The target is a DUF739 family protein from Actinomycetaceae, or possibly one domain of it.

Target sequence: MTLCATVGHMETIGTGGFDNANTAIGSVLNQYLFECDITKTHFAQVLNANKSVLSRKLRGRVTWSATEIATAAAFLGLEPNDIMPTMQIDGGKVYWQPAPYKPGYARPRTDLLCPRKDSNLRPTA

Starting minibinder, 73 residues: VPDDDLFITLRVPLSDDRLLDFLMDDDRAFARHYRRRGGEFVLIEEVELPYNPAEGRAPLRAQVKEYIRRARQ

Here is the predicted structure of the unmutated complex.
């Protein structure tokens, strides 16, 4: 006897686009963070945000400001337009397609990615 | 159980009817395989991927690529 638990626990998603532009921005940024091996902790520091706030921005629960978008792009060696989503209207509803991830395109500031927070390596008084 | 720290890291369309999402947190990663049914994508598989953050993301990236390869068959 097979339980129908898999059917009853099935999750659905829509057309693959997002109903929130901030989620679409977070989606492509997440992919650059993943491919460039950038932690959320480090990226939060780049944006002057704590990790919890960054996690919510990446999920589209908190808005991205124009300054944050520009800072994120500059840190990754991209232009803001490389992370801005495209609006789509389908069936009278607005959807946001994330900007395409471009393999090898990002040039992150690797000197900012590698600093050990282990302060024993820095000059101290 | 809600997981506020999980989020979609990568979305890979396999076809008009099949979609993969990879969700990652600091120390956990998941693959979700969706199939279109009745105009919506329905989750048909979710698997936790091995991930050790201390070893960087290259081993996880290999797991993701292998999952995609298998899903395309």
């Amino acid at each position: 006897m097979t339980l129908c638990a898999t059917v009853g626990h099935m999750e659905t998603i829509g057309t693959g686009g997002f109903d929130n532009a901030n989620t679409a921005i977070g989606s492509v940024l997440n992919q650059y963070l993943f491919e460039c091996d950038i932690t959320k902790t480090h990226f939060a520091q780049v944006l002057n945000a704590n990790k919890s706030v960054l996690s919510r921005k990446l999920r589209g629960r908190v808005t991205w400001s124009a300054t944050e978008i520009a800072t994120a792009a500059a840190f990754l060696g991209l232009e803001p337009n490389d992370i801005m989503p495209t609006m789509q209207i389908d069936g009278g509803k607005v959807y946001w397609q994330p900007a395409p991830y471009k393999p090898g395109y990002a040039r992150p500031r690797t000197d900012l990615l590698c600093p050990r927070k282990d302060s024993n390596l820095r000059p101290t008084a | 159980v809600p997981d506020d720290d999980l989020f979609i890291t990568l979305r890979v369309p396999l076809s008009d009817d099949r979609l993969l999402d990879f969700l990652m947190d600091d120390d956990r990663a998941f693959a979700r395989h969706y199939r279109r049914r009745g105009g919506e994508f329905v989750l048909i598989e979710e698997v936790e991927l091995p991930y050790n953050p201390a070893e960087g993301r290259a081993p996880l990236r290999a797991q993701v690529k292998e999952y995609i390869r298998r899903a395309r068959q």

The target's site includes the helical residues Asn30, Gln31, Phe34, Glu35, Lys40, Leu58 and Arg59, along with loop residues such as Thr15, Phe18 and Asp37. All structures and binding outcomes here come from computation, not experiment.

Each trial swaps binder residues in the parent sequence, the best design so far. Swaps carry forward only when the variant outranks it.

## Trial 1

Problem: What do Phe7Leu, in the first strand, and Arg57Asn, in the helix, do to the starting design?

Solution: Predicted affinity rises, and both swaps are kept. The start has no reliable placement, but now Leu7 rests against target Asn30, Lys40, Leu58 and Arg59. Asn57 touches target Phe34 and hydrogen-bonds to its backbone, while its own backbone bonds to target Asp37. Smaller side chains may allow a closer approach, though neither swap is tested alone.

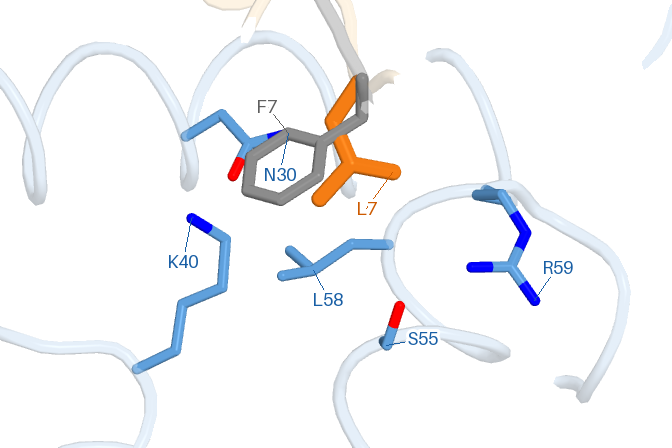
Phe7Leu (old side chain gray, new orange) with target Asn30, Lys40, Leu58 and Arg59 (blue). Throughout, dashed lines are the polar contacts of just the one model drawn; some don't hold up in repeat predictions, and the text doesn't count them.

## Trial 2

Problem: How does the loop swap Asp4Tyr fare with the helix swap Val64Met?

Solution: The variant ranks lower and cannot be placed with confidence. Asp4 forms a salt bridge with target Arg61, which neutral tyrosine cannot replace. Val64 only grazes target Phe34, but a longer methionine could also interfere.

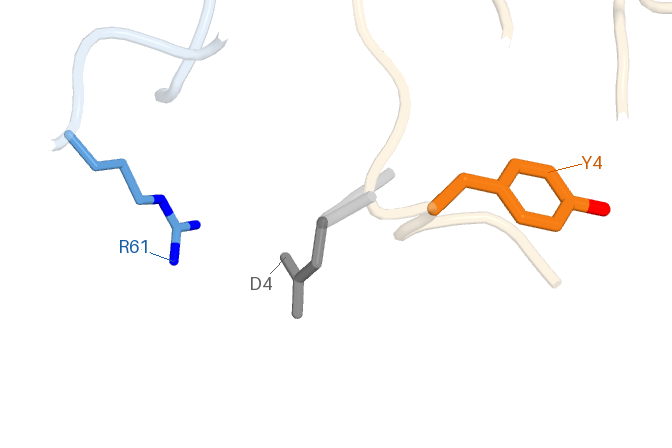
Asp4Tyr, superimposed, beside target Arg61.

## Trial 3

Problem: What follows from Arg36Lys, in the third strand, and Arg61Met, in the helix?

Solution: Predicted affinity falls, and the binding mode becomes uncertain. Binder Arg36 has no lasting contact, whereas binder Arg61 lies against target Phe34 and Glu35, hydrogen-bonds to their backbones and pairs with target Asp37. Methionine lacks the charge and hydrogen-bond donors for this, making it the likelier cause.

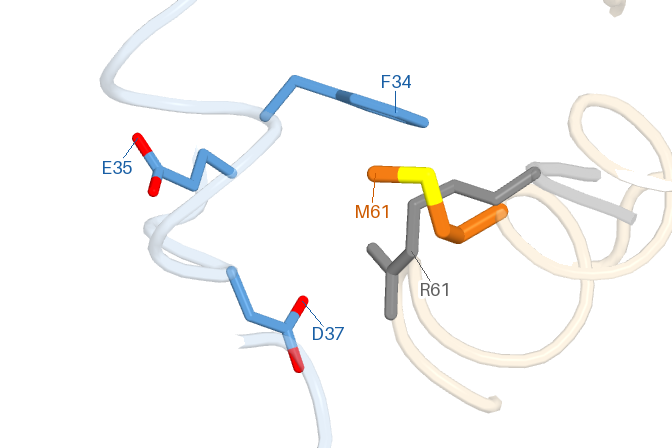
Arg61Met with target Phe34, Glu35 and Asp37.

## Trial 4

Problem: How do Asp4Ile, first-strand Leu10Arg and helical Leu60Glu perform together?

Solution: They are predicted to destabilize the complex, leaving no dependable pose. Isoleucine cannot keep Asp4's salt bridge, and glutamate puts a charge where Leu60 meets the nonpolar target Phe34. Either may matter more than Leu10's faint contact with target Gln31.

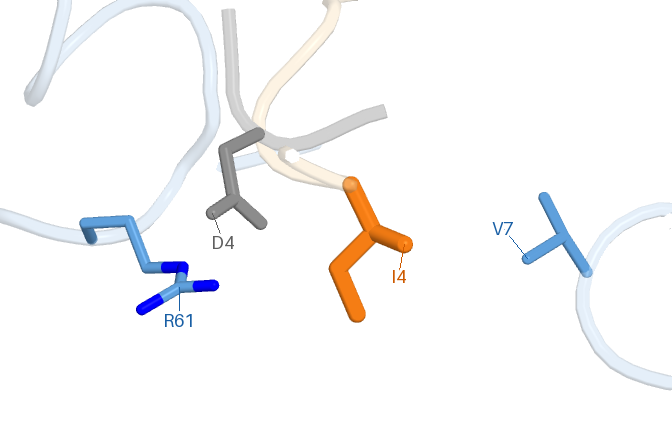
Asp4Ile with target Val7 and Arg61.

## Trial 5

Problem: What happens when the strand swaps Ile8Tyr and Leu19Ile join Arg61Asn?

Solution: Predicted affinity falls sharply, with no clear docking. In the parent sequence, Ile8 meets target Phe18 and Leu19 meets target Ile13. Both contacts are at risk, and the short, neutral asparagine probably cannot reproduce binder Arg61's bonding network.

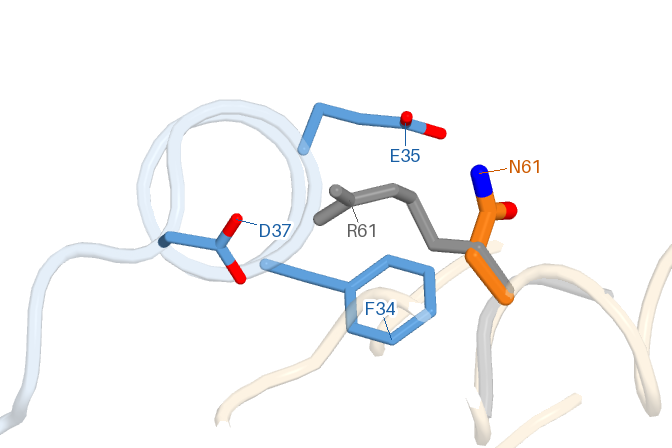
Arg61Asn, superimposed, with target Phe34, Glu35 and Asp37.

## Trial 6

Problem: Do first-strand Thr9Leu and the loop swap Asp25Ile help or hurt?

Solution: The pair ranks lower, and its placement is unreliable. Thr9 sits against target Asn30 and Phe34, where leucine may be too large. Removing Asp25's negative charge, which just reaches target Lys40, could contribute.

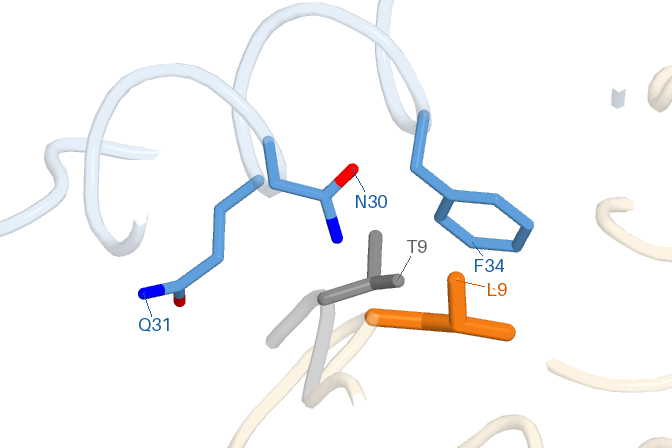
Thr9Leu with target Asn30, Gln31 and Phe34.

## Trial 7

Problem: What does Leu10Arg do alone?

Solution: Predicted affinity is essentially unchanged, so leucine stays. Leucine brushes target Gln31, and arginine, in a shifted pose, brushes Gln31 and Glu35 without forming a salt bridge.

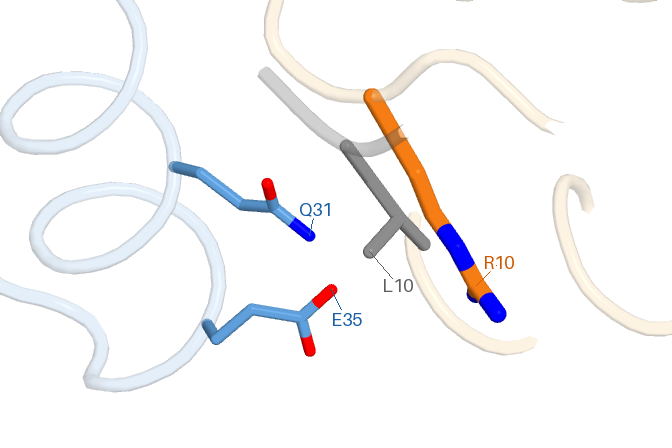
Leu10Arg with target Gln31 and Glu35.

## Trial 8

Problem: What is the effect of Thr9Val, which trades a hydroxyl for a methyl?

Solution: Predicted affinity increases, and Val9 enters the parent sequence. The binder shifts, and where threonine touches target Asn30 and Phe34, valine touches only Phe34. A nonpolar side chain of the same compact shape plausibly suits that aromatic ring better.

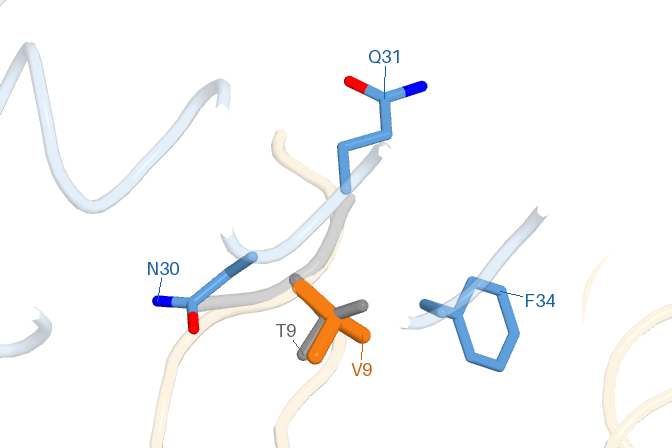
Thr9Val with target Asn30, Gln31 and Phe34.

## Trial 9

Problem: How does Ile8Tyr fare by itself?

Solution: It ranks lower. Tyrosine reaches target Phe18, but the binder moves and loses Ile8's backbone hydrogen bond to target Asn30. The bulky ring may disturb how the strand sits.

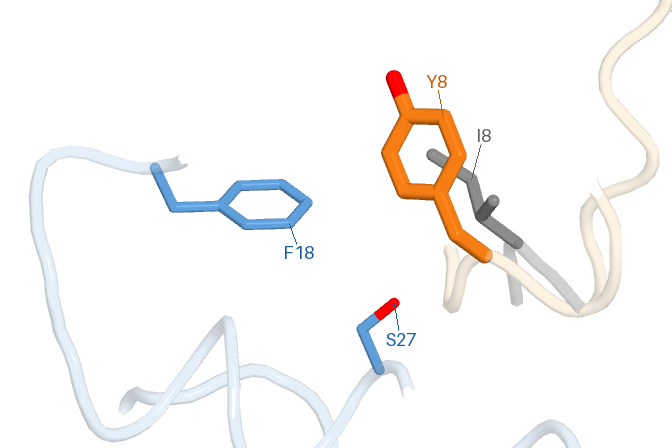
Ile8Tyr with target Phe18 and Ser27.

## Trial 10

Problem: What if Ile8Tyr comes with the loop swap Asp17Gly?

Solution: Predicted affinity decreases. The pose shifts, yet Tyr8 both touches target Phe18 and keeps the bond to target Asn30, so losing that bond cannot explain both results. Binder position 17 has no steady contact either way.

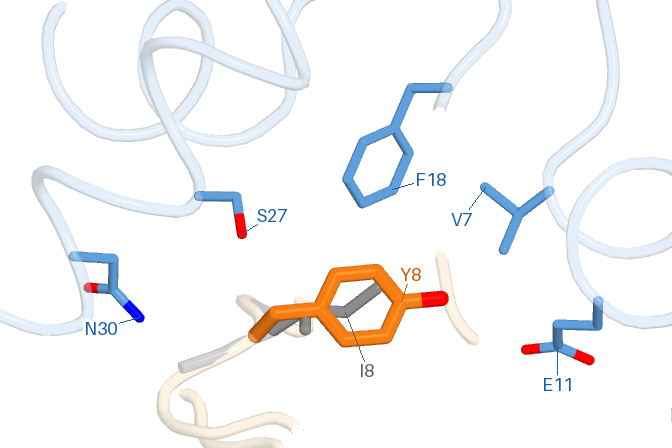
Ile8Tyr with target Phe18, Ser27 and Asn30.

## Trial 11

Problem: What comes of Tyr34Phe, in the third strand, with Phe41Tyr and Glu45Arg, in the fourth?

Solution: The trio is predicted to stabilize the complex and carries forward. As the binder shifts, position 41 trades a glancing contact with target His9 for one with Thr15. Binder positions 34 and 45 remain without steady partners, so the contacts leave the gain unexplained.

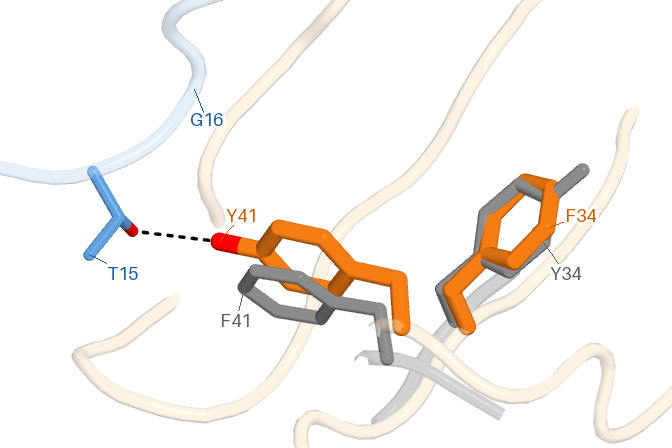
Phe41Tyr and Tyr34Phe, superimposed, with target Thr15 and Gly16.

## Trial 12

Problem: How does Leu10Arg behave in this parent sequence?

Solution: It ranks far lower. Leu10 now lies against target Leu3 and Cys4, and arginine exchanges that packing for marginal contact with target Gln31 and Glu35. The pose moves, and binder Arg11 leaves target Gly16. The once neutral swap may cost more because leucine now has nonpolar contacts to lose.

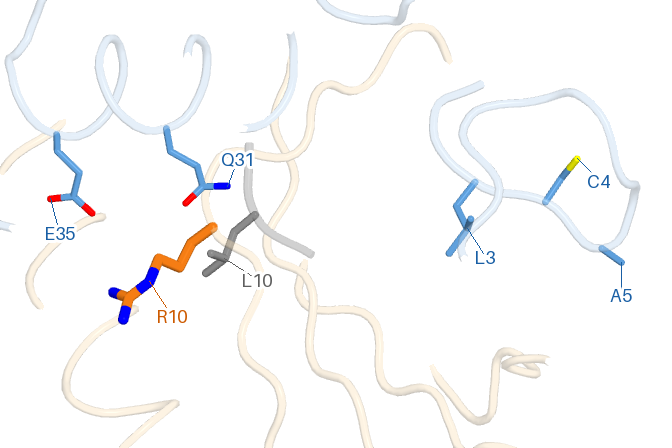
Leu10Arg with target Leu3, Cys4, Gln31 and Glu35.

## Trial 13

Problem: What about Leu10Arg with the third-strand swaps Ala31Val and Arg37Glu?

Solution: Predicted affinity rises, and all three are retained. Position 10 again leaves target Leu3 and Cys4, but arginine now settles against target Gln31, while binder Leu7 loses target Lys40. The two companion positions have no steady target contact, so their swaps presumably compensate indirectly, perhaps through the shifted pose.

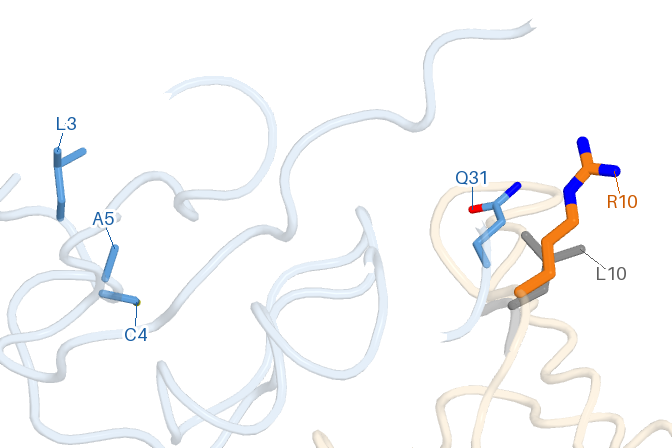
Leu10Arg with target Leu3, Cys4 and Gln31.

## Trial 14

Problem: Where do Asp5Glu, Val9Ala and Arg61Tyr leave the design?

Solution: It ranks far lower, with no trustworthy pose. The loop residue Asp5 forms salt bridges with target Arg59 and Arg61, and glutamate changes its reach. Alanine offers less surface than Val9 to target Asn30 and Phe34, and tyrosine cannot keep binder Arg61's salt bridge to target Asp37. Any of these could contribute.

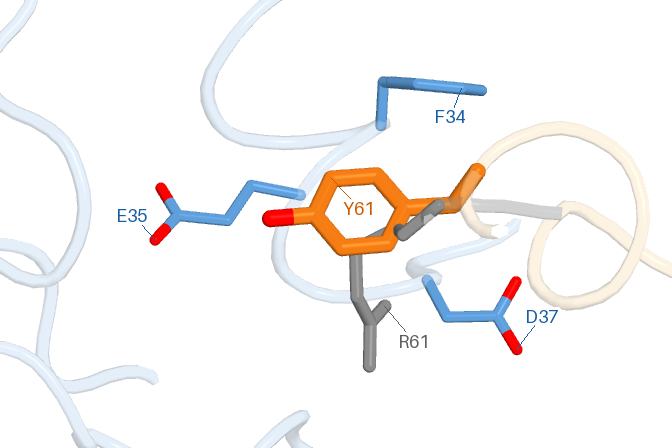
Arg61Tyr with target Phe34, Glu35 and Asp37.

## Trial 15

Problem: What results from the loop swap Leu6Val plus Val9Leu?

Solution: Predicted affinity decreases steeply, and the binder docks differently. Position 9 leaves target Asn30 and Phe34 for Tyr101, while position 6 moves from grazing target Arg59 to resting on Asn30. As in trial 6, leucine may be too big for position 9, though neither trial isolates it.

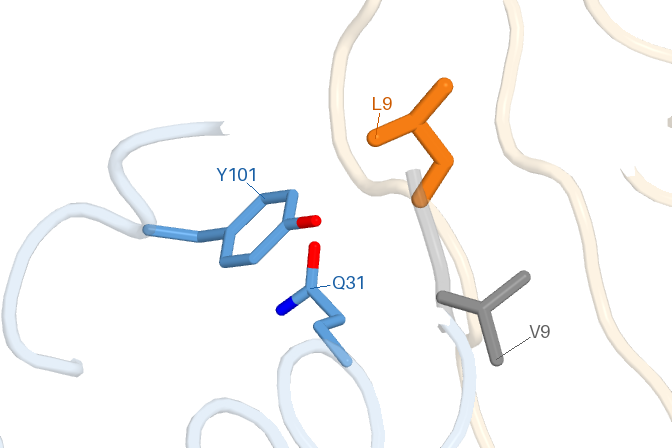
Val9Leu, superimposed, with target Gln31 and Tyr101.

## Trial 16

Problem: How do the strand swaps Ile8Val, Arg11Lys and Tyr41Ala fare?

Solution: They are predicted to destabilize the complex greatly. Val8 keeps the backbone bond to target Asn30 but loses Phe18. Lys11 loses arginine's packing with target Gly16 and Phe18 and its hydrogen bond to Gly16, suggesting that charge alone is insufficient. Position 41 slides from target Thr12 to Met10, and binder Val9 and Arg10 also shed contacts.

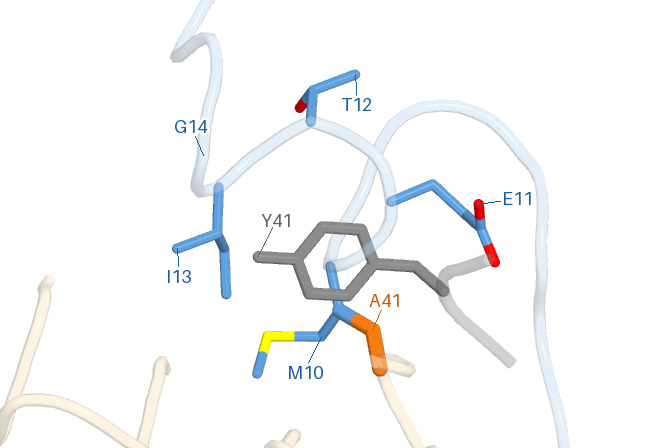
Tyr41Ala with target Met10, Thr12 and Ile13.

## Trial 17

Problem: What do Arg10Tyr and fourth-strand Val42Ile do together?

Solution: The variant ranks higher and becomes the parent sequence. Tyr10 keeps contact with target Gln31, adds Phe34 and hydrogen-bonds to Glu35. In the shifted pose, binder Val9 gains packing and a backbone hydrogen bond with target Gln31, although binder Asp5 loses its bridge to target Arg59. Tyrosine's ring and hydroxyl seem suited to this partly aromatic, partly polar patch, but Ile42, without steady contact, may help indirectly.

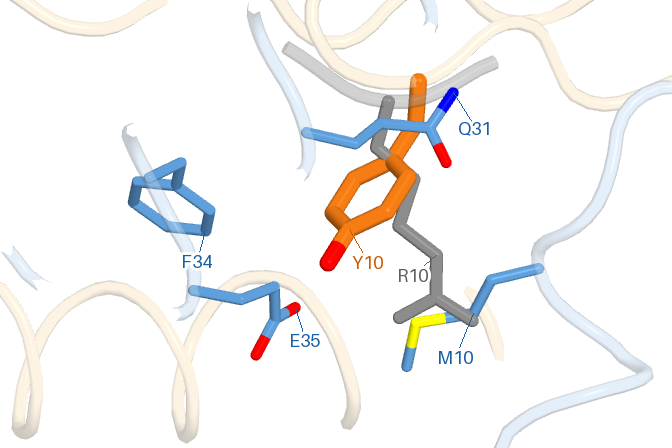
Arg10Tyr with target Gln31, Phe34 and Glu35.

## Trial 18

Problem: What happens with Tyr10Arg and second-strand Asp21Gln?

Solution: Predicted affinity falls a long way. Arg10 retains only target Gln31, binder Val9 lets go of that residue, and Asn57 loses a hydrogen bond to target Asp37. New contacts with target Ile13 and Pro98 apparently cannot compensate. Binder position 21 has no steady contact before or after.

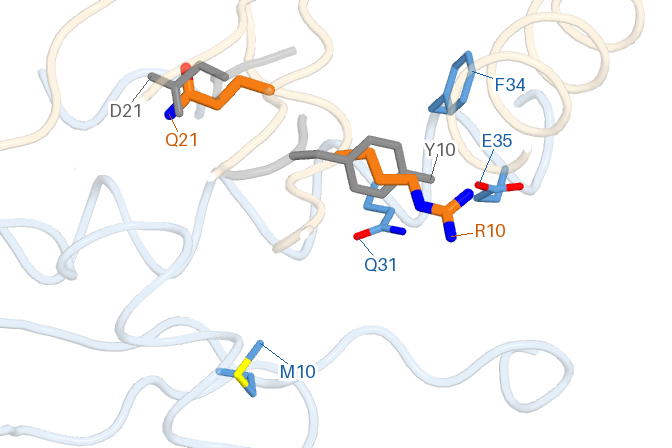
Tyr10Arg and Asp21Gln with target Gln31, Phe34 and Glu35.

## Trial 19

Problem: How does Asp17Gly perform with fourth-strand Val47Ile?

Solution: The pair ranks far lower. Neither position steadily touches the target, yet binder Val9 loses its packing and backbone bond with target Gln31. The cause looks indirect, and flexible glycine may loosen the fold.

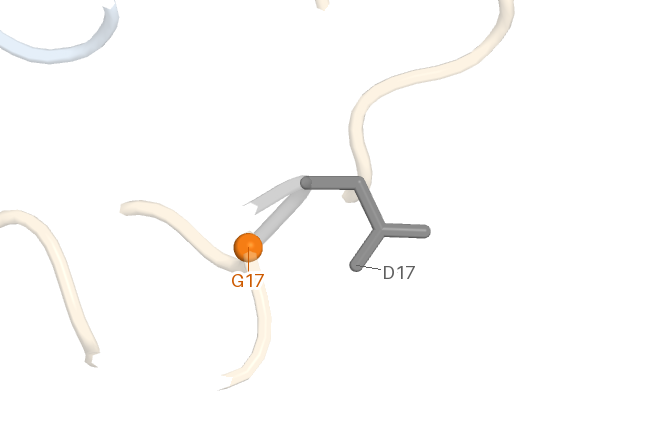
Asp17Gly, with no target residue close enough to draw.

## The resulting design

The best design comes from trial 17. It ranks far higher than the start and has a confidently predicted interface.

Final sequence: VPDDDLLIVYRVPLSDDRLLDFLMDDDRAFVRHFRREGGEYILIREVELPYNPAEGNAPLRAQVKEYIRRARQ

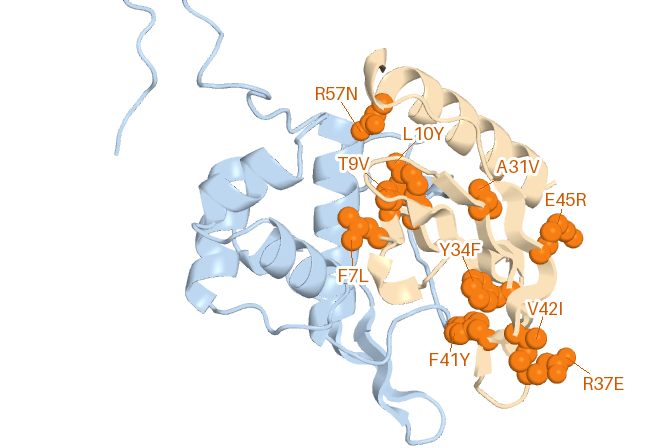
The final complex, with the target pale blue, the binder pale orange and side chains that differ from the start as orange spheres.

The predictions favor a binder that surrounds target Phe34, here with Val9, Tyr10, Phe22, Met24, Leu60 and Val64. On the binder's helix, they favor Asn57 and Arg61, polar side chains that hydrogen-bond to the target backbone there, with the arginine's charge also pairing with target Glu35 and Asp37.

Along the binder's first strand, they favor leucine at 7 against target Leu58 and Arg59, isoleucine at 8 and arginine at 11 against target Phe18, compact nonpolar valine at 9, and tyrosine at 10 to reach target Glu35. Backbone hydrogen bonds to target Asn30 and Gln31 hold this strand in place, while acidic binder Asp26 pairs with target Lys40 and Lys51.

The predictions disfavor tyrosine at binder position 8, leucine at 9, glutamate at 60, glycine at 17, and replacing binder Asp4, Arg11 or Arg61. Of these, only the tyrosine is tested alone, and Leu10Arg shows how much a swap's predicted effect can depend on the rest of the sequence.